The target was the HTH araC/xylS-type domain-containing protein from Luteibacter yeojuensis.

Target sequence: MSGARPGGLGPWRLQIAQQALHPELPAGTAILAAARACGISRVHFSRMFKASMGMSPRRWHLQRRVLHAQRLLETTSASLTDIASQCGFCDQSHFTRVFRRVCHAPPGMWRKAASERLFPTHLEETA

Starting nanobody sequence, numbered sequentially along the chain: QVQLVESGGGLAQAGGSLRLSCAASGRTSDIFTVAWFRQPPGKEREFVAAGPWIGDRTYYADSVKGRFTISRDNAKNTVYLQMNSLKPEDTAVYYCAAGTGLSWGGEEYYDYWGQGTQVTVSS

The two are predicted to dock like this:
């Protein structure tokens, strides 16, 4: 079925949802806040968001949290524990596992690569 | 499960412009990263540009920085490469690629590839 319009969020609700899905919040908290801000149930919100955005709110929010973590690793000296908390992860272990899966490198290696050179043509770092 | 189809290649003069398109279809909900690579004649495929599905971050090879722009239209599931100030060394087969992670640069980060479109820049 084509069409973000059928079954999707309208432009105003989509903007509100994206704002409510803050990268500093844990996923459950952010998704509930977004559904409430849109005035619909969590189940309906997830379906409607996916129709509009092409991915679930959980995956979209995860991408935002990981991008936020990359920025913190690149621009600050914050510890991995602090970054995990600031990006809505329950602890450093969980953060590291997710980051490695999504970014194909541990966070410490990411920070080192960024500080030595901003990601040139090839980012083939050992995992 | 994801199919990528490039278009917009062809012949251009040095100093000219071309715009490549890459239409994505299938199970696109898992895509986090899109990229363009190119393979010049007789050489290995090399990175050109990449960007995430979300956000404004974009990454370019040094050889194209300032001349090429990657963009996307998520409503149409389409990725673009605007190529300005073309040079003969830009002659290559250009490939669209998509990946399920947030890593750039390396070919191994991309799970899906198009068939390629030829770009030829004459002097």
């Amino acid at each position: 079925m084509s069409g973000a319009r059928p079954g999707g969020l309208g432009p105003w609700r989509l903007q509100i949802a994206q704002q409510a899905l803050h990268p500093e919040l844990p996923a459950g908290t952010a998704i509930l806040a977004a559904a409430r801000a849109c005035g619909i149930s969590r189940v309906h919100f997830s379906r409607m968001f996916k129709a509009s955005m092409g991915m679930s709110p959980r995956r979209w929010h995860l991408q935002r949290r990981v991008l936020h973590a990359q920025r913190l690793l690149e621009t600050t000296s914050a510890s991995l524990t602090d970054i995990a908390s600031q990006c809505g992860f329950c602890d450093q272990s969980h953060f590291t596992r997710v980051f490695r899966r999504v970014c194909h490198a541990p966070p410490g290696m990411w920070r080192k690569a960024a500080s030595e050179r901003l990601f040139p043509t090839h980012l083939e770092e050992t995992a | 499960q994801v199919q990528l189809v490039e278009s917009g290649g062809g012949l251009a003069q040095a100093g000219g412009s071309l715009r490549l398109s890459c239409a994505a279809s299938g199970r696109t909900s898992d895509i986090f990263t899109v990229a363009w690579f190119r393979q010049p004649p007789g050489k290995e495929r090399e990175f050109v540009a990449a960007g995430p599905w979300i956000g404004d971050r974009t990454y370019y090879a040094d050889s194209v920085k300032g001349r090429f722009t990657i963009s996307r239209d998520n409503a149409k599931n389409t990725v673009y490469l605007q190529m300005n100030s073309l040079k003969p060394e830009d002659t290559a087969v250009y490939y669209c690629a998509a990946g399920t992670g947030l890593s750039w640069g390396g070919e191994e980060y991309y799970d899906y590839w198009g068939q390629g479109t030829q770009v030829t820049v004459s002097s």

All structures and binding effects described here were computational predictions, assessed at the interface, and none was measured.

The first trial made the replacement Y109H in the binder's CDR3, where the tyrosine rested against target H104. Predicted binding was essentially unchanged, and the starting design remained the parent sequence. The histidine only grazed H104, and binder S103 lost its hydrogen bonds to target H104 and the backbone of target C103. The interface apparently could absorb these losses.

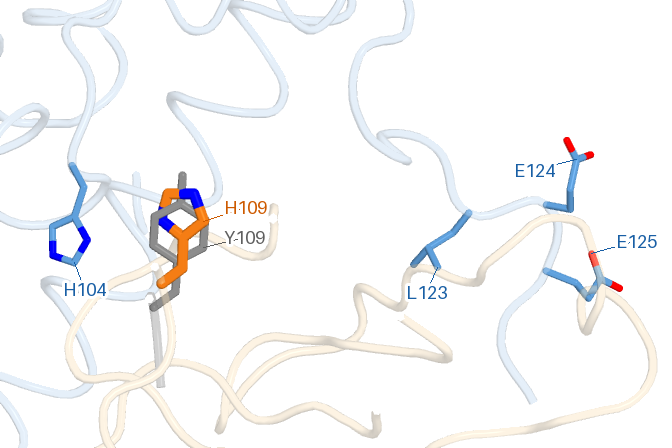
Y109H with target H104, L123, E124 and E125, showing the old side chain in gray, the new one in orange and target residues in blue. In every panel, a dashed line is a polar contact in that particular model; some don't hold up in repeat predictions, and the text doesn't count them.

G105P replaced a CDR3 glycine that had no lasting contact with the target. Computed affinity turned out about the same, so the glycine stayed. Proline made no regular contact either. Its ring restricts the backbone, which suggested that the loop could tolerate some stiffening here without gaining from it.

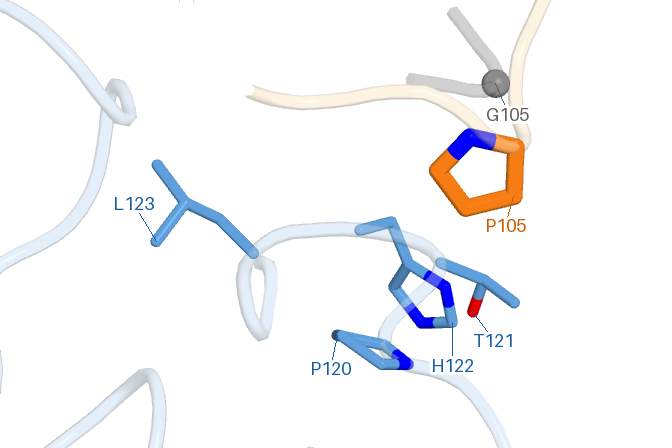
G105P with target P120, T121, H122 and L123.

In CDR1, S29Q lengthened a serine that lay against target M55. Checked in silico, it looked like a wash and was not kept. The glutamine brushed target G54, M55 and R59, and these glancing contacts were probably worth about as much as the serine's original one.

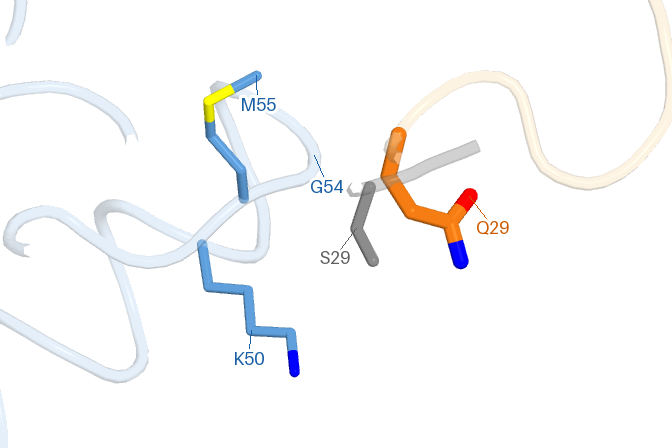
S29Q with target K50, G54 and M55.

P52T exchanged a CDR2 proline that had no consistent partner on the target. There was reason to expect stronger binding, and the replacement entered the parent sequence. The threonine settled against target L67. Its methyl group offers a small nonpolar surface suited to a leucine, which may explain the gain, although releasing the backbone from the proline ring could also have contributed.

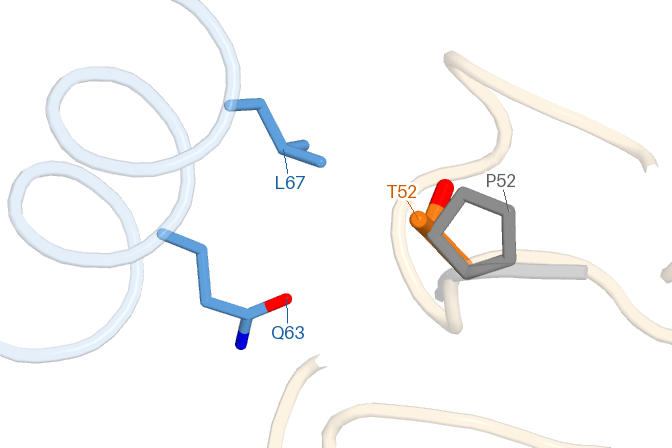
P52T with target Q63 and L67.

Nearby in CDR2, I54V shortened an isoleucine that contacted target W60, Q63, R64 and L67. With valine in place, modelled binding was about the same as for the parent sequence, which kept its isoleucine. The valine retained W60, Q63 and R64 and traded L67 for target M55. This patch seemed to accept either branched hydrophobic side chain.

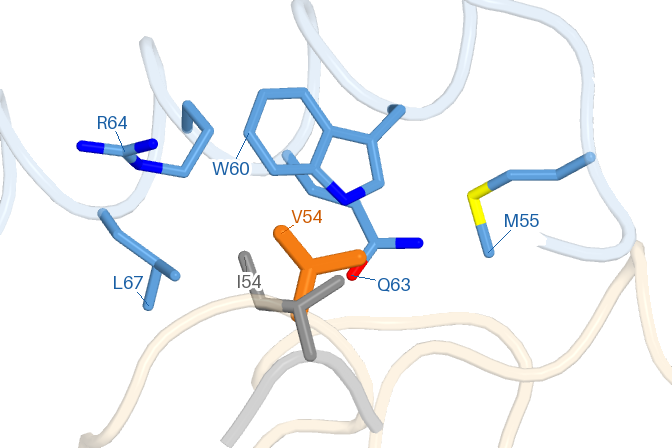
I54V with target M55, W60, Q63, R64 and L67.

The next trial, G105K, returned to the CDR3 glycine that lacked a regular target contact. It badly hurt predicted binding and was discarded. The binder could no longer be placed reliably on the target, leaving no contacts to interpret. Since proline had been tolerated, losing glycine was unlikely to be the whole cause, and lysine's length or positive charge was the more plausible problem.

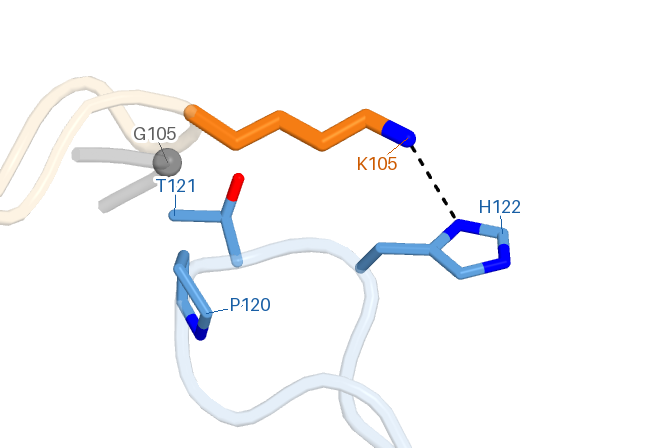
G105K with target P120, T121 and H122.

L102Y altered a CDR3 leucine that nestled against target V66, L67 and V102. The leucine's backbone also formed hydrogen bonds with target Q70 and the backbone of target V102. Predicted affinity turned out far lower, and leucine was retained. No dependable binding arrangement emerged. A large ring with a polar hydroxyl may have fitted this aliphatic patch poorly and kept the binder's backbone from its partners.

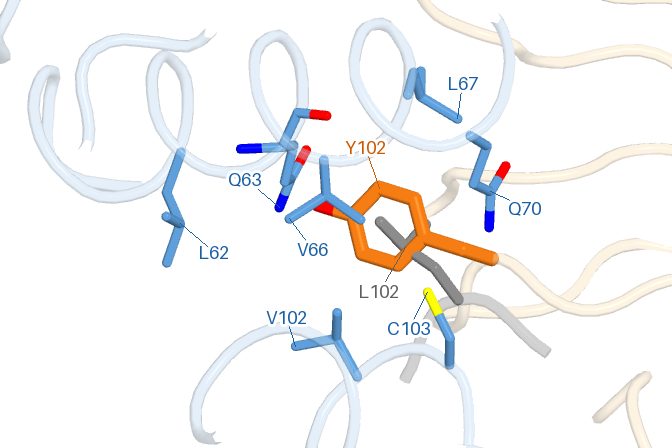
L102Y with target L62, Q63, V66, L67, Q70, V102 and C103.

G106R put arginine in place of another CDR3 glycine without a persistent target contact. In silico it looked like a major upgrade, and it joined P52T in the parent sequence. The arginine found no stable partner either, but the binder shifted on the target. Binder F32 gained contact with target M55, binder T52 with target Q63, and binder I54 with target M53. Meanwhile I54 left target Q63 and R64, and binder S29 drew away from M55. The benefit may have been indirect, through a change in the loop's shape, but the contacts did not establish its cause.

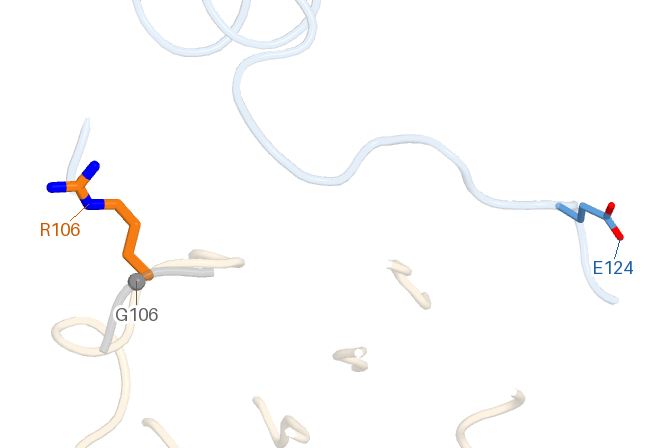
G106R with target E124.

T100D introduced a negative charge at a CDR3 threonine that lightly touched target R59. The calculations gave reason to expect much weaker binding, so it was dropped. Aspartate still only skimmed R59, while binder D30 lost both its salt bridge and its backbone hydrogen bond to that arginine, and binder T52 lost target Q63. New contacts from binder S29, I54 and R57 to target M55, Q63 and Q70, respectively, did not compensate. The extra acid probably disturbed an existing charge pair without forming its own.

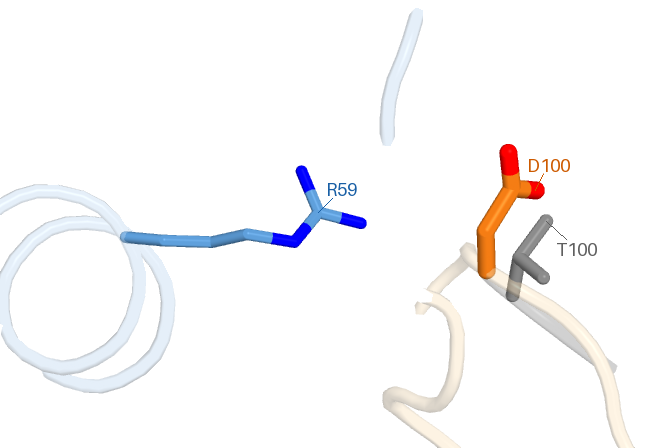
T100D with target R59.

S29Y revisited the CDR1 serine, which by then only brushed target K50, G54, M55 and R59. With tyrosine in place, predicted binding was far weaker than for the parent sequence, and serine stayed. The backbone of Y29 hydrogen-bonded to R59, and binder I54 regained target Q63. However, binder F32, T52 and I54 lost the contacts with target M55, Q63 and M53 that had arrived with G106R. The bulky ring may have nudged the binder out of that favorable seating.

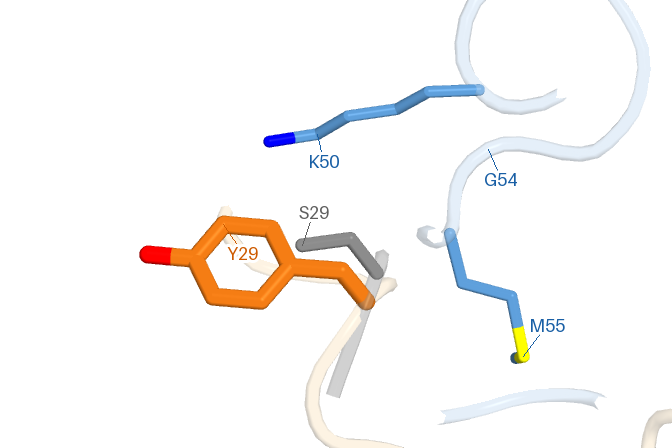
S29Y with target K50, G54 and M55.

Next came L102I in CDR3, where the leucine now lay against target Q63, V66, L67 and V102 and still made its backbone hydrogen bonds. The replacement severely hurt modelled binding and was set aside. The complex was too uncertain to yield contacts. Isoleucine matches leucine in size and is similarly hydrophobic, but branches closer to the backbone. Together with the tyrosine result, this suggested that the site depended on leucine's particular shape.

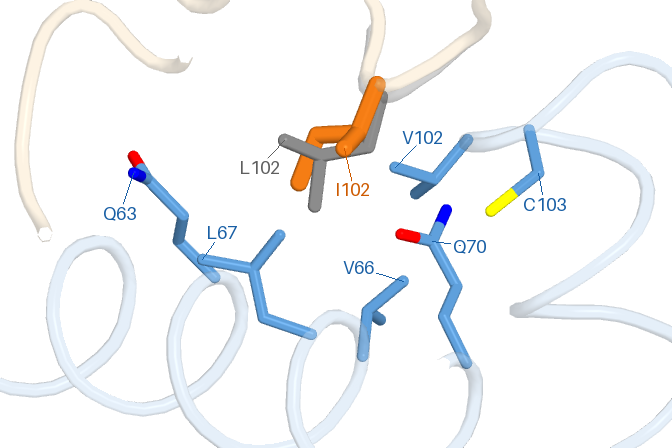
L102I with target Q63, V66, L67, Q70, V102 and C103.

The following trial combined Y59V in CDR2 with Y109H in CDR3, where the tyrosines contacted target L123 and H104, respectively. Computed affinity came out higher, and both replacements passed into the parent sequence. Binder V59 rested on target P120, and binder H109 kept the contact with H104. Binder D30 added close contact with target R59, while binder S103 exchanged its hydrogen bond to the backbone of target C103 for packing against that residue. A compact valine plausibly suited the nonpolar proline ring. Still, Y59V was never tried alone, and Y109H had been neutral only in an earlier parent sequence, so the gain belonged to the pair.

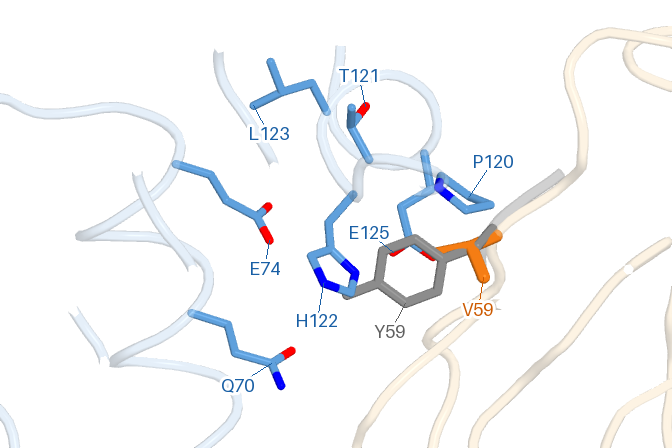
Y59V with target Q70, E74, P120, T121, H122, L123 and E125.

G99Q added a side chain at a CDR3 position with no sustained target contact. The in silico check showed little difference, and the parent sequence stood. Glutamine just reached target H104, while binder S103 lost its hydrogen bond to H104 and its contact with target C103. As in the first trial, those S103 interactions appeared dispensable.

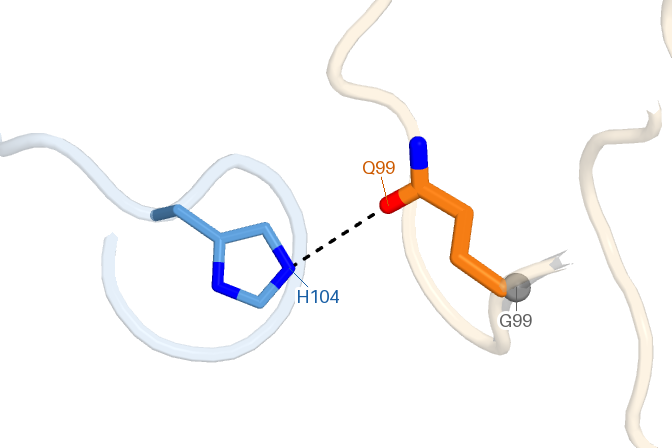
G99Q with target H104.

R57L replaced a CDR2 arginine that formed a salt bridge with target E74 and lay against target E125. There was reason to expect far weaker binding, and arginine was kept. The variant had no trustworthy placement on the target. The likely cause was the loss of charge pairing, since a short, nonpolar leucine has little to offer neighboring glutamates.

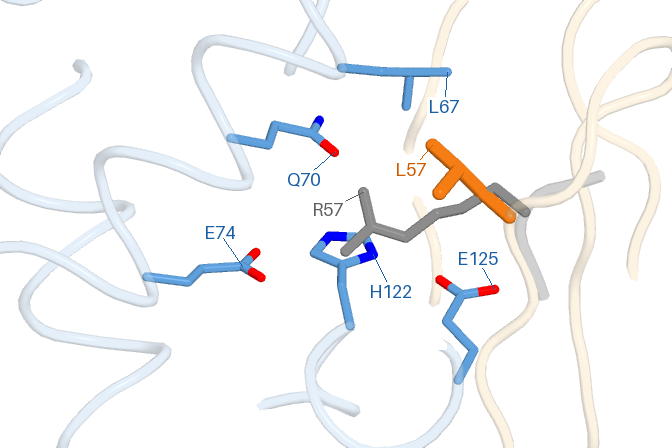
R57L, laid onto the pose of the parent sequence, with target L67, Q70, E74, H122 and E125.

F32Q changed a CDR1 phenylalanine that sat among target M55, R59, Q63 and V102. With glutamine in place, computed binding was weaker than for the parent sequence, so it was not adopted. Glutamine made only faint contact with M55, R59 and Q63 and no longer reached V102, and binder D30 lost its close packing against R59. A flexible polar side chain probably could not supply the broad nonpolar surface of the ring.

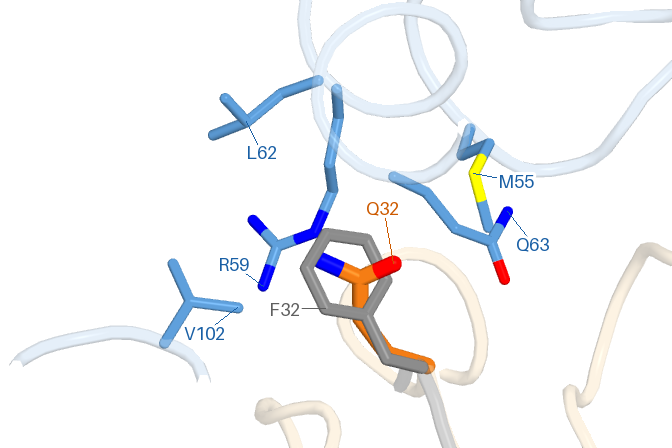
F32Q with target M55, R59, L62, Q63 and V102.

S103R concerned the CDR3 serine that leaned on target C103 and hydrogen-bonded to target H104. It greatly hurt predicted binding and was not carried forward. No bound arrangement could be assigned with confidence. Earlier variants had lost the serine's contacts at little cost, so arginine's bulk or charge was a likelier cause than the missing hydrogen bond.

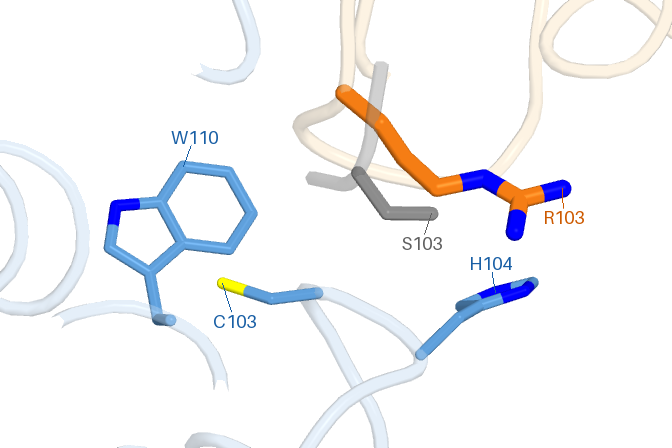
S103R with target C103, H104 and W110.

The best design overall carried P52T, Y59V, G106R and Y109H. It was predicted to bind far better than the starting design, and its interface was modelled with confidence.

Final sequence: QVQLVESGGGLAQAGGSLRLSCAASGRTSDIFTVAWFRQPPGKEREFVAAGTWIGDRTVYADSVKGRFTISRDNAKNTVYLQMNSLKPEDTAVYYCAAGTGLSWGREEHYDYWGQGTQVTVSS

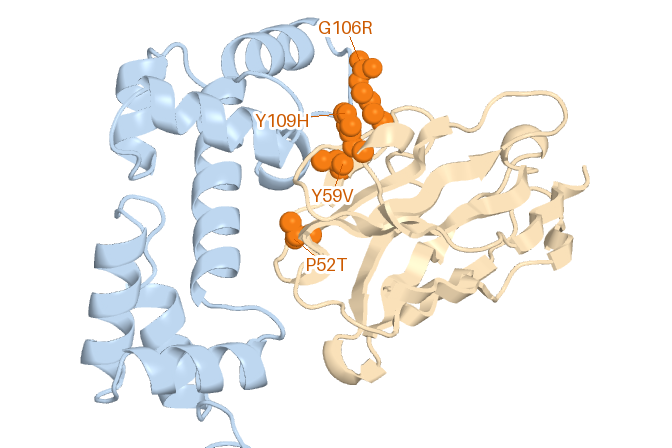
The whole final complex, with the target in pale blue, the binder in pale orange and the side chains that differ from the start as orange spheres.

Taken together, the predictions favored a binder that met the target's helices with well-fitted hydrophobic side chains, supported by charge pairs. Binder position 102 called for leucine, lying against target Q63, V66, L67 and V102 with its backbone bonded to Q70 and V102. Position 32 favored an aromatic ring against target M55, R59, Q63 and V102. Position 57 favored a positive charge facing target E74, and the pairing of binder D30 with target R59 also appeared important, although D30 itself was never replaced.

Around that core, the models preferred threonine at binder position 52 beside target L67 and accepted isoleucine or valine at 54. They favored valine at 59 together with histidine at 109, and strongly favored arginine at 106 despite its lack of a steady partner. Binder W104 lay against target L67 and W110 but went untested. The changes to avoid in the binder, by the same predictions, were tyrosine or isoleucine at 102, loss of the charge at 57 or the ring at 32, an extra acid at 100, and the bulky additions of tyrosine at 29, arginine at 103 and lysine at 105.